Researcher: The target is an RES domain-containing protein.

Target sequence: MVVYRLSKEIYANDLSGKGAEIAGGRWNSKGNATLYTGQSIALCVTEIAVHIPLGIIPKDYRLVHIEIPDIEFFEPKRFPKDWNTFPHLDATQKMGDKFLKENKFLAMKVPSAAVQGEFNYIINPRNGNFKDVKIKKIEKFTFDDRLFIR

Starting minibinder sequence: HGRNLTRLQASREALADMRSILREMEAAPQGRMSEGALIIALEAFMDLQHAYRTDGRVLRQLVKLYRKVDYENTPAGTAEFIRYLEYLYGEEQ

Backbone model:
Amino acid sequence: MVVYRLSKEIYANDLSGKGAEIAGGRWNSKGNATLYTGQSIALCVTEIAVHIPLGIIPKDYRLVHIEIPDIEFFEPKRFPKDWNTFPHLDATQKMGDKFLKENKFLAMKVPSAAVQGEFNYIINPRNGNFKDVKIKKIEKFTFDDRLFIR
Amino acid sequence: HGRNLTRLQASREALADMRSILREMEAAPQGRMSEGALIIALEAFMDLQHAYRTDGRVLRQLVKLYRKVDYENTPAGTAEFIRYLEYLYGEEQ
């Protein structure tokens, strides 16, 4: 199956999850390498649009098409109360850290905090099946500027 | 949006974060932020933007300086942003 990332050109070839390892994310605490992907291009665009601060327009972005094995992923059925708020909760980070540490699945399928009904695939770079995670294509990506005029 | 930090908290934390990022950039072969550093810088800027949301003069300067950090991705641009953060932190003490 194919999943997507939107990232600045200089990071587009990097599938290591080091960005999230350094900064932390909704589903990982600092120190845990994690690769965040979206199920669709439109989801990735929406997530950028809600995350970019006022007065900043995205520049030099690439759309990364990532092929992942069509295998069973971890799909949690229950989530902490208010899991989709900003700032994110420690509770979702603990869920993701447990997934990473147990290392039973290549990916965790989680709902998007930005788009109801859409999903992110949180990929563990240390999983044995990560050897089959490959970039299919990197292409220049142009945003519709109306998404960022506020 | 940024967290609900006071101006003192936001300026202090952003200053600490950006100083650490500058040291990393100066040690890097090309002088660029890592992806993790960029995320931390973005979050620091969002906290500042929220804390100063009623001060249009500071907001305009923050946006101007952060654009240079983001678009140029150089130690010089980062150092310029740090100098402004030092000014803000000084004003809040």
């Amino acid at each position: 199956m194919v999943v997507y990332r939107l990232s600045k050109e200089i990071y587009a070839n990097d599938l290591s999850g080091k960005g999230a390892e350094i900064a932390g994310g909704r589903w990982n605490s600092k120190g845990n390498a994690t690769l965040y992907t979206g199920q669709s291009i439109a989801l990735c665009v929406t997530e950028i649009a809600v995350h970019i601060p006022l007065g900043i327009i995205p520049k030099d972005y690439r759309l990364v098409h990532i092929e992942i094995p069509d295998i069973e992923f971890f799909e949690p059925k229950r989530f902490p109360k208010d899991w989709n708020t900003f700032p994110h909760l420690d509770a979702t980070q603990k869920m993701g850290d447990k997934f990473l540490k147990e290392n039973k699945f290549l990916a965790m399928k989680v709902p998007s905090a930005a788009v109801q009904g859409e999903f992110n695939y949180i990929i563990n770079p240390r999983n044995g099946n990560f050897k089959d995670v490959k970039i299919k294509k990197i292409e220049k990506f142009t945003f519709d500027d109306r998404l960022f005029i506020r | 949006h940024g967290r609900n930090l006071t101006r003192l908290q936001a300026s202090r934390e952003a200053l600490a974060d950006m100083r650490s990022i500058l040291r990393e950039m100066e040690a890097a072969p090309q002088g660029r932020m890592s992806e993790g550093a960029l995320i931390i810088a973005l979050e620091a800027f969002m906290d500042l933007q929220h804390a100063y949301r009623t001060d249009g003069r500071v907001l305009r300067q923050l946006v101007k300086l952060y654009r240079k950090v983001d678009y140029e991705n150089t130690p010089a641009g980062t150092a310029e942003f740090i100098r402004y953060l030092e000014y803000l932190y000084g004003e809040e003490q």

Modeller: All structures here are predicted, and the binding outcomes are computed from their interfaces, not measured.

Researcher: What does G to I at position 2 do? This binder loop glycine just grazes target F86.

Modeller: It is predicted to be very damaging relative to the starting design, our reference. The variant has no reliable placement on the target. The loop may need glycine's small size or backbone flexibility.

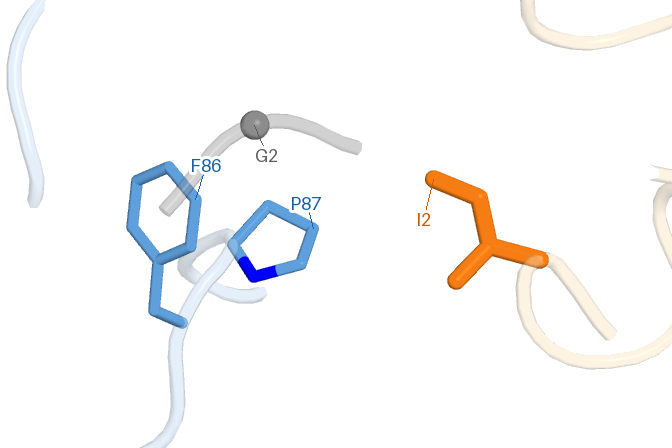
G to I at position 2, overlaid on the earlier pose, with the old residue gray, the new orange, and target F86 and P87 blue. Dashes in these pictures mark polar contacts in a single prediction; the text follows the consensus of the predictions, so the two can differ.

Researcher: In the binder's second helix, E35 forms a salt bridge with target R5 and contacts Y11 and G19. What about E to D at position 35?

Modeller: That variant is predicted to bind far more weakly, and its docking becomes uncertain. Aspartate keeps the charge but is one carbon shorter, so reach probably matters.

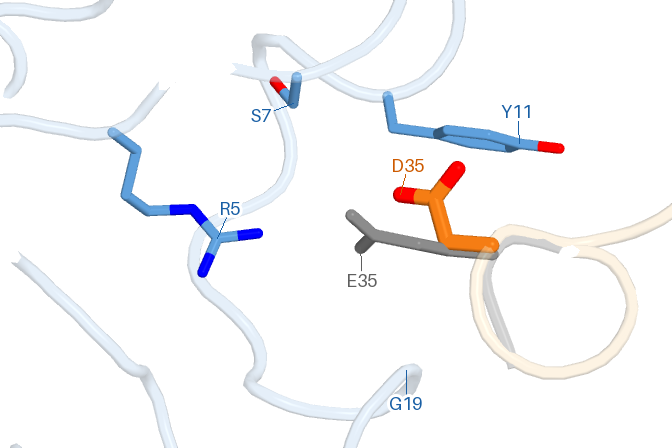
E to D at position 35, overlaid on the earlier pose, with target R5, Y11 and G19.

Researcher: And R to W at position 3, where the loop arginine rests against target P87?

Modeller: It is predicted to be tolerated, with essentially no change, so the reference stays. Tryptophan lies against target F86 instead, perhaps trading one contact for a comparable one.

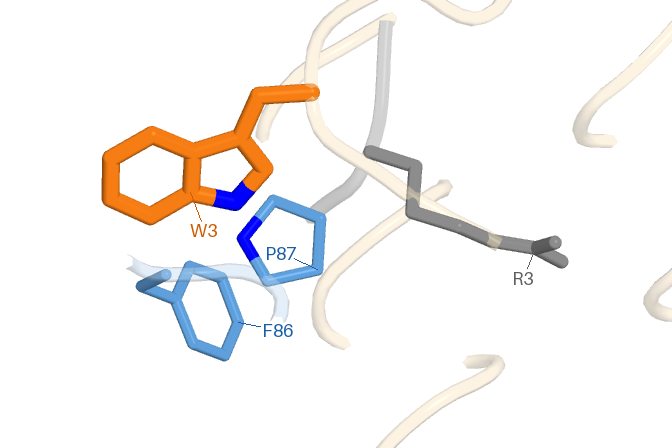
R to W at position 3, with target F86 and P87.

Researcher: Binder loop residue S34 makes a backbone hydrogen bond to target Y11. How does S to M at position 34 fare?

Modeller: The design is predicted to bind more weakly. Methionine meets target K18 and I22, but the hydrogen bond disappears, and the added packing apparently cannot compensate.

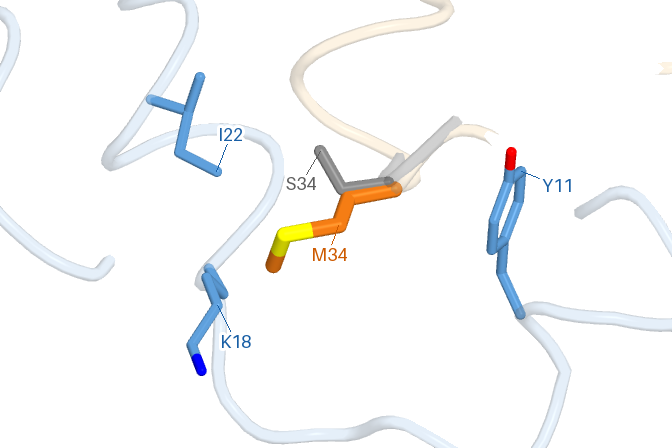
S to M at position 34, with target Y11, K18 and I22.

Researcher: The next round is F to L at position 45, in the second helix, where phenylalanine touches target P53.

Modeller: This is predicted to be advantageous and becomes the reference. Leucine contacts target P53 and I56, while binder Q49 gains packing against target L54. A smaller, branched hydrophobic side chain may fit this nonpolar loop better than a rigid ring.

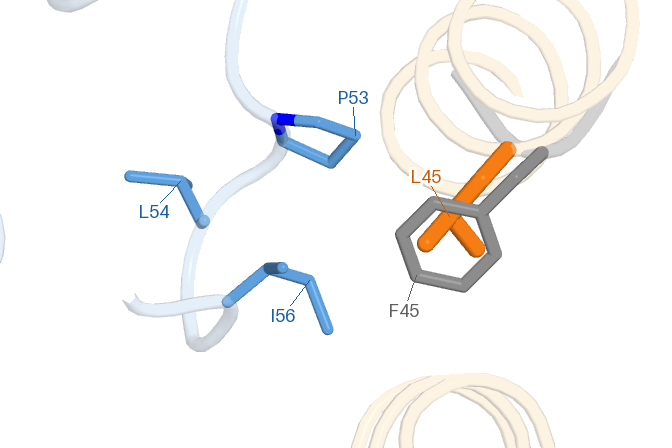
F to L at position 45, with target P53, L54 and I56.

Researcher: What about G to Y at position 2, the loop glycine that brushes target F86?

Modeller: It is predicted to bind much more weakly than the new reference. Tyrosine hardly engages F86 either, the binder shifts, and its I39 loses target G19. As with isoleucine, added bulk or reduced flexibility may be responsible.

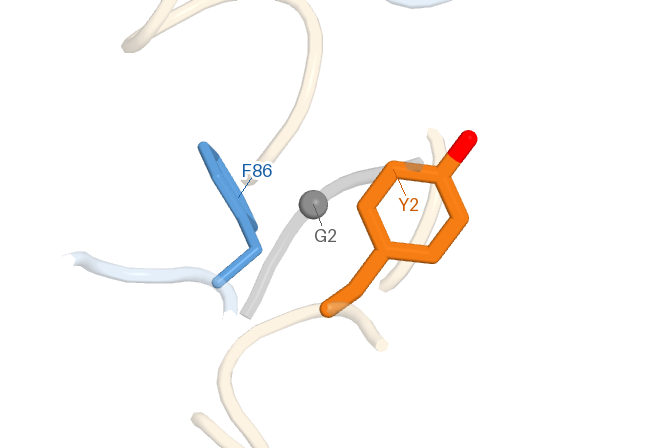
G to Y at position 2 near target F86, with the old binder overlaid on the new pose.

Researcher: In the second helix, binder I40 sits against target A23. What follows from I to Y at position 40?

Modeller: The replacement is predicted to be severely damaging. Yet tyrosine touches target I22, A23 and K30, and hydrogen-bonds to K30 and the I22 backbone. These contacts do not explain the result.

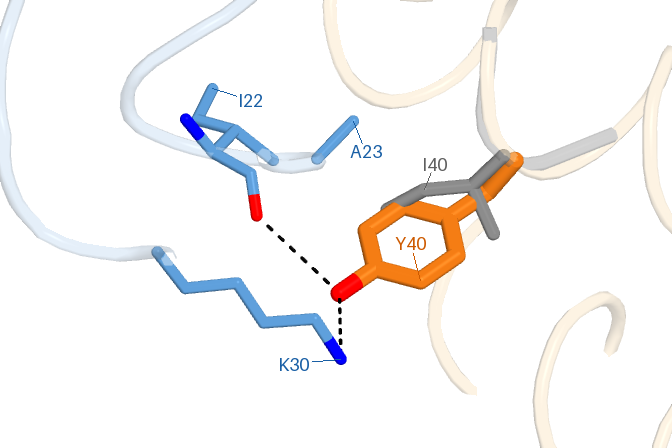
I to Y at position 40, with target I22, A23 and K30.

Researcher: Further along that helix, Q49 lies against target P53 and L54 and hydrogen-bonds to the L54 backbone. How about Q to T at position 49?

Modeller: The variant is predicted to bind far more weakly. Threonine makes no lasting contact. Binder E35 and I39 lose target G19, and binder L45 loses target I56, though binder V63 picks it up. Threonine is probably too short to replace glutamine's hydrogen bond.

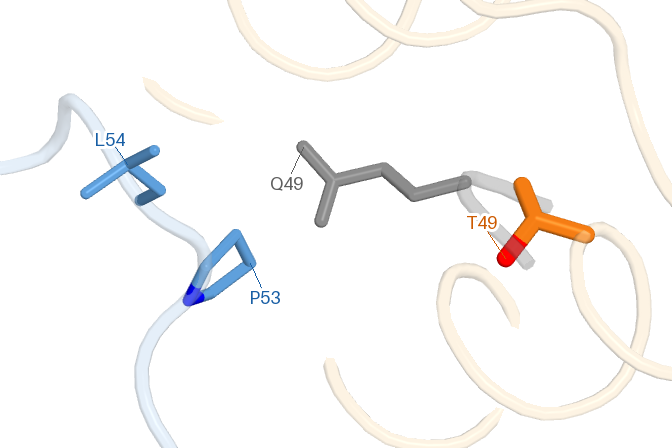
Q to T at position 49, with target P53 and L54.

Researcher: And Q to K at position 49, replacing that same partner of the target's L54 backbone?

Modeller: It is predicted to be very damaging, leaving no dependable binding arrangement. Lysine has length, but ends in a charge. Together, the two replacements suggest that this site needs both glutamine's reach and its neutral amide.

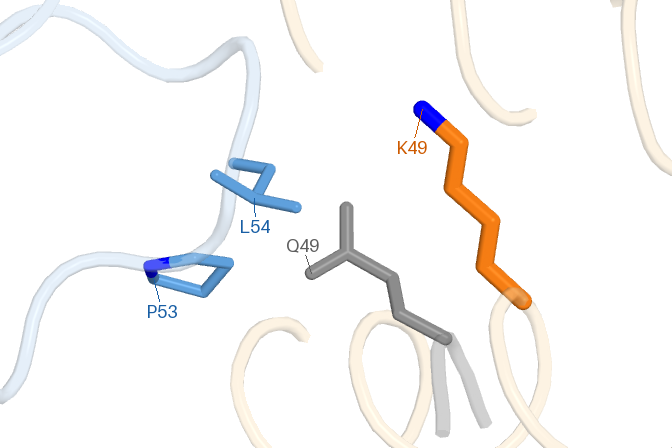
Q to K at position 49, overlaid on the earlier pose, with target P53 and L54.

Researcher: The reference's L45 contacts target P53 and I56. What does L to R at position 45 do?

Modeller: That design is predicted to bind much more weakly and cannot be placed with confidence. A long, charged side chain is probably costly to bury against these nonpolar residues.

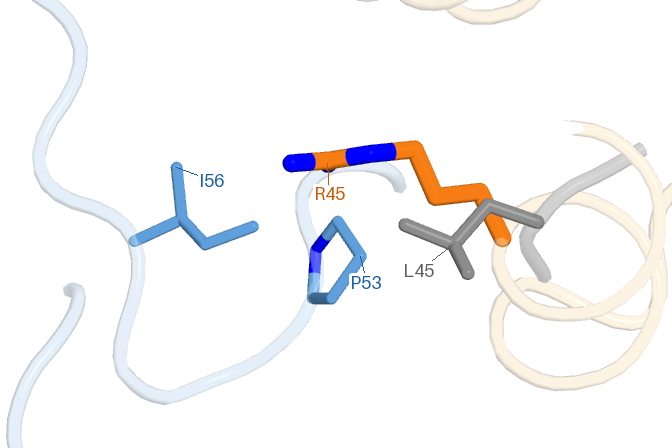
L to R at position 45, overlaid on the earlier pose, with target P53 and I56.

Researcher: Binder G36, in the second helix, skims target G19, I22 and A23. What about G to S at position 36?

Modeller: It is predicted to be strongly damaging. Serine presses against G19 and I22, while binder E35, I40 and Q49 lose their packing against target G19, A23 and L54, respectively. Even a small side chain may wedge the two helices apart.

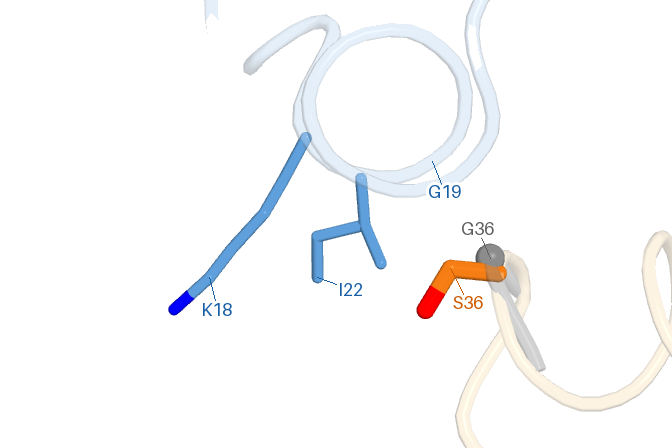
G to S at position 36, with target K18, G19 and I22.

Researcher: In the binder's third helix, R67 hydrogen-bonds to the backbone of target G55. How does R to A at position 67 fare?

Modeller: The variant is predicted to bind more weakly. Alanine only brushes target I56. Binder L42 gains target I52, but binder L45 and Q49 lose packing against I56 and L54, respectively. Arginine's hydrogen bond probably helps hold this target loop in place.

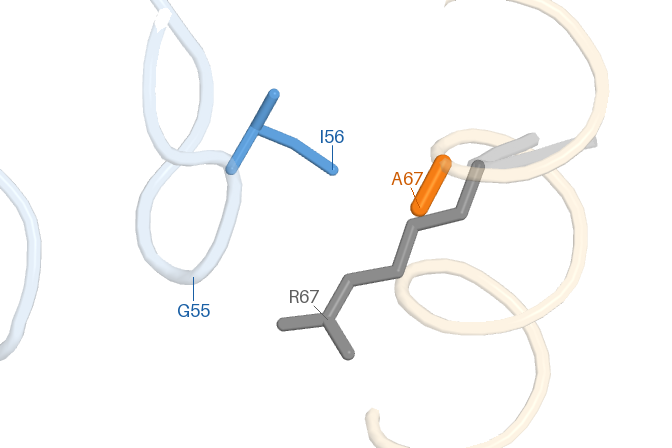
R to A at position 67, with target G55 and I56.

Researcher: On the same helix, D70 forms a salt bridge with target K8. What happens with D to S at position 70?

Modeller: This is predicted to be damaging. Serine hydrogen-bonds to K8, but binder L45 loses target I56 and binder V63 loses target G55. Hydrogen bonding without the negative charge seems an incomplete substitute for the salt bridge.

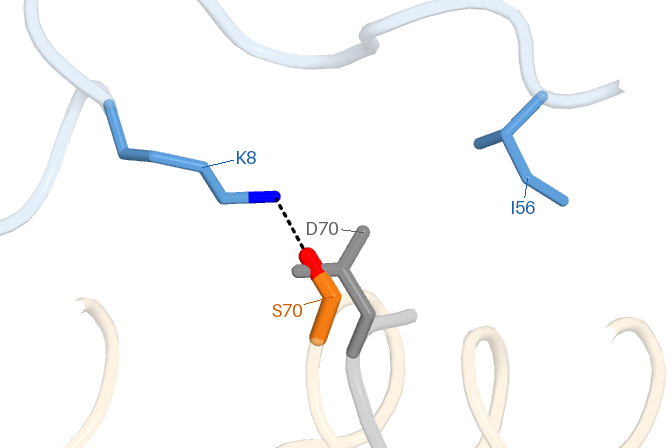
D to S at position 70, with target K8 and I56.

Researcher: The next round is L to N at position 42, where the second helix meets target P53.

Modeller: This design is predicted to bind more tightly and becomes the reference, retaining L45. Asparagine still touches P53, binder R32 gains target I10, and binder L45 loses target I56, so that contact appears dispensable. The binder may settle differently, but the contacts give no clear cause.

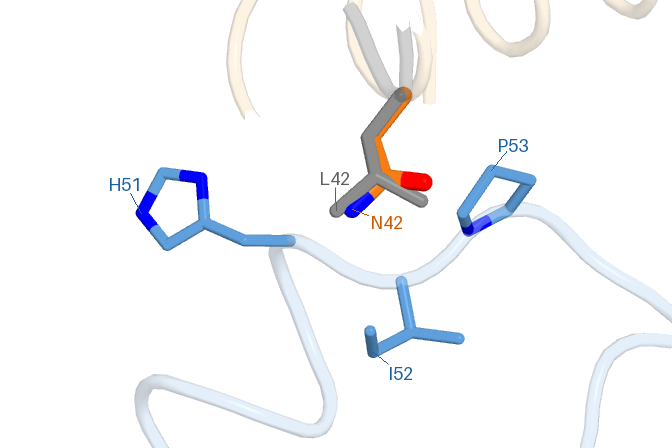
L to N at position 42, with target H51, I52 and P53.

Researcher: In this reference, binder E35 pairs with target R5 and touches Y11. What about E to R at position 35?

Modeller: It is predicted to be damaging, so the reference stands. Arginine contacts target Y11 and G19 but puts a positive charge beside R5, and binder R32 loses target I10. Losing the salt bridge is a likely cause. Aspartate cost more, though against an earlier reference, so length and packing may matter alongside charge.

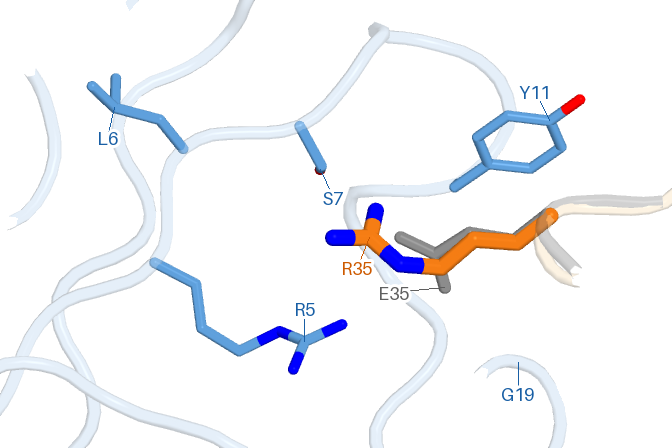
E to R at position 35, with target R5, Y11 and G19.

Researcher: Which design ranks highest overall?

Modeller: The one combining F to L at position 45 with L to N at position 42. It is predicted to bind far more tightly than the start, with a confidently modelled interface.

Final sequence: HGRNLTRLQASREALADMRSILREMEAAPQGRMSEGALIIANEALMDLQHAYRTDGRVLRQLVKLYRKVDYENTPAGTAEFIRYLEYLYGEEQ

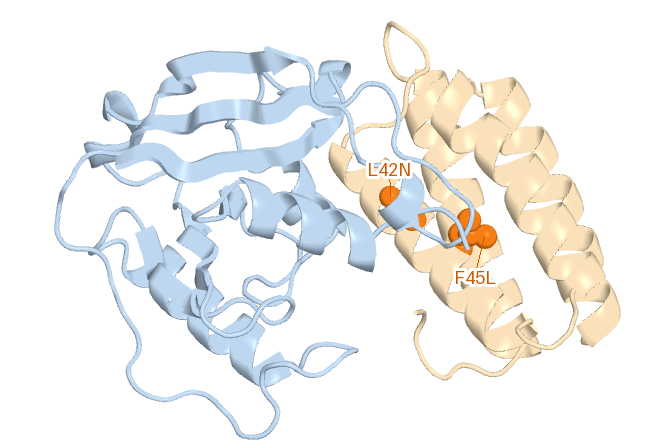
The final complex, with the target pale blue, the binder pale orange, and side chains that differ from the start as orange spheres.

Researcher: What does this target want from a binder?

Modeller: The predictions favor acidic partners for two target charges: binder E35 for R5 and binder D70 for K8. Along the target loop from P53 to I57, they favor side chains that reach the backbone and hydrogen-bond to it, namely binder Q49 and R67. Binder Y71 does likewise, though no round tests it. Beside target P53, leucine is preferred at binder position 45 and asparagine at 42.

They also favor keeping binder G2, S34, G36 and I40, while position 3 accepts arginine or tryptophan. They disfavor bulk at those glycines, arginine at 45, shortening or reversing the charged side chain at 35, and giving up the backbone hydrogen bonds. As tyrosine at 40 shows, extra contacts alone do not ensure tighter predicted binding.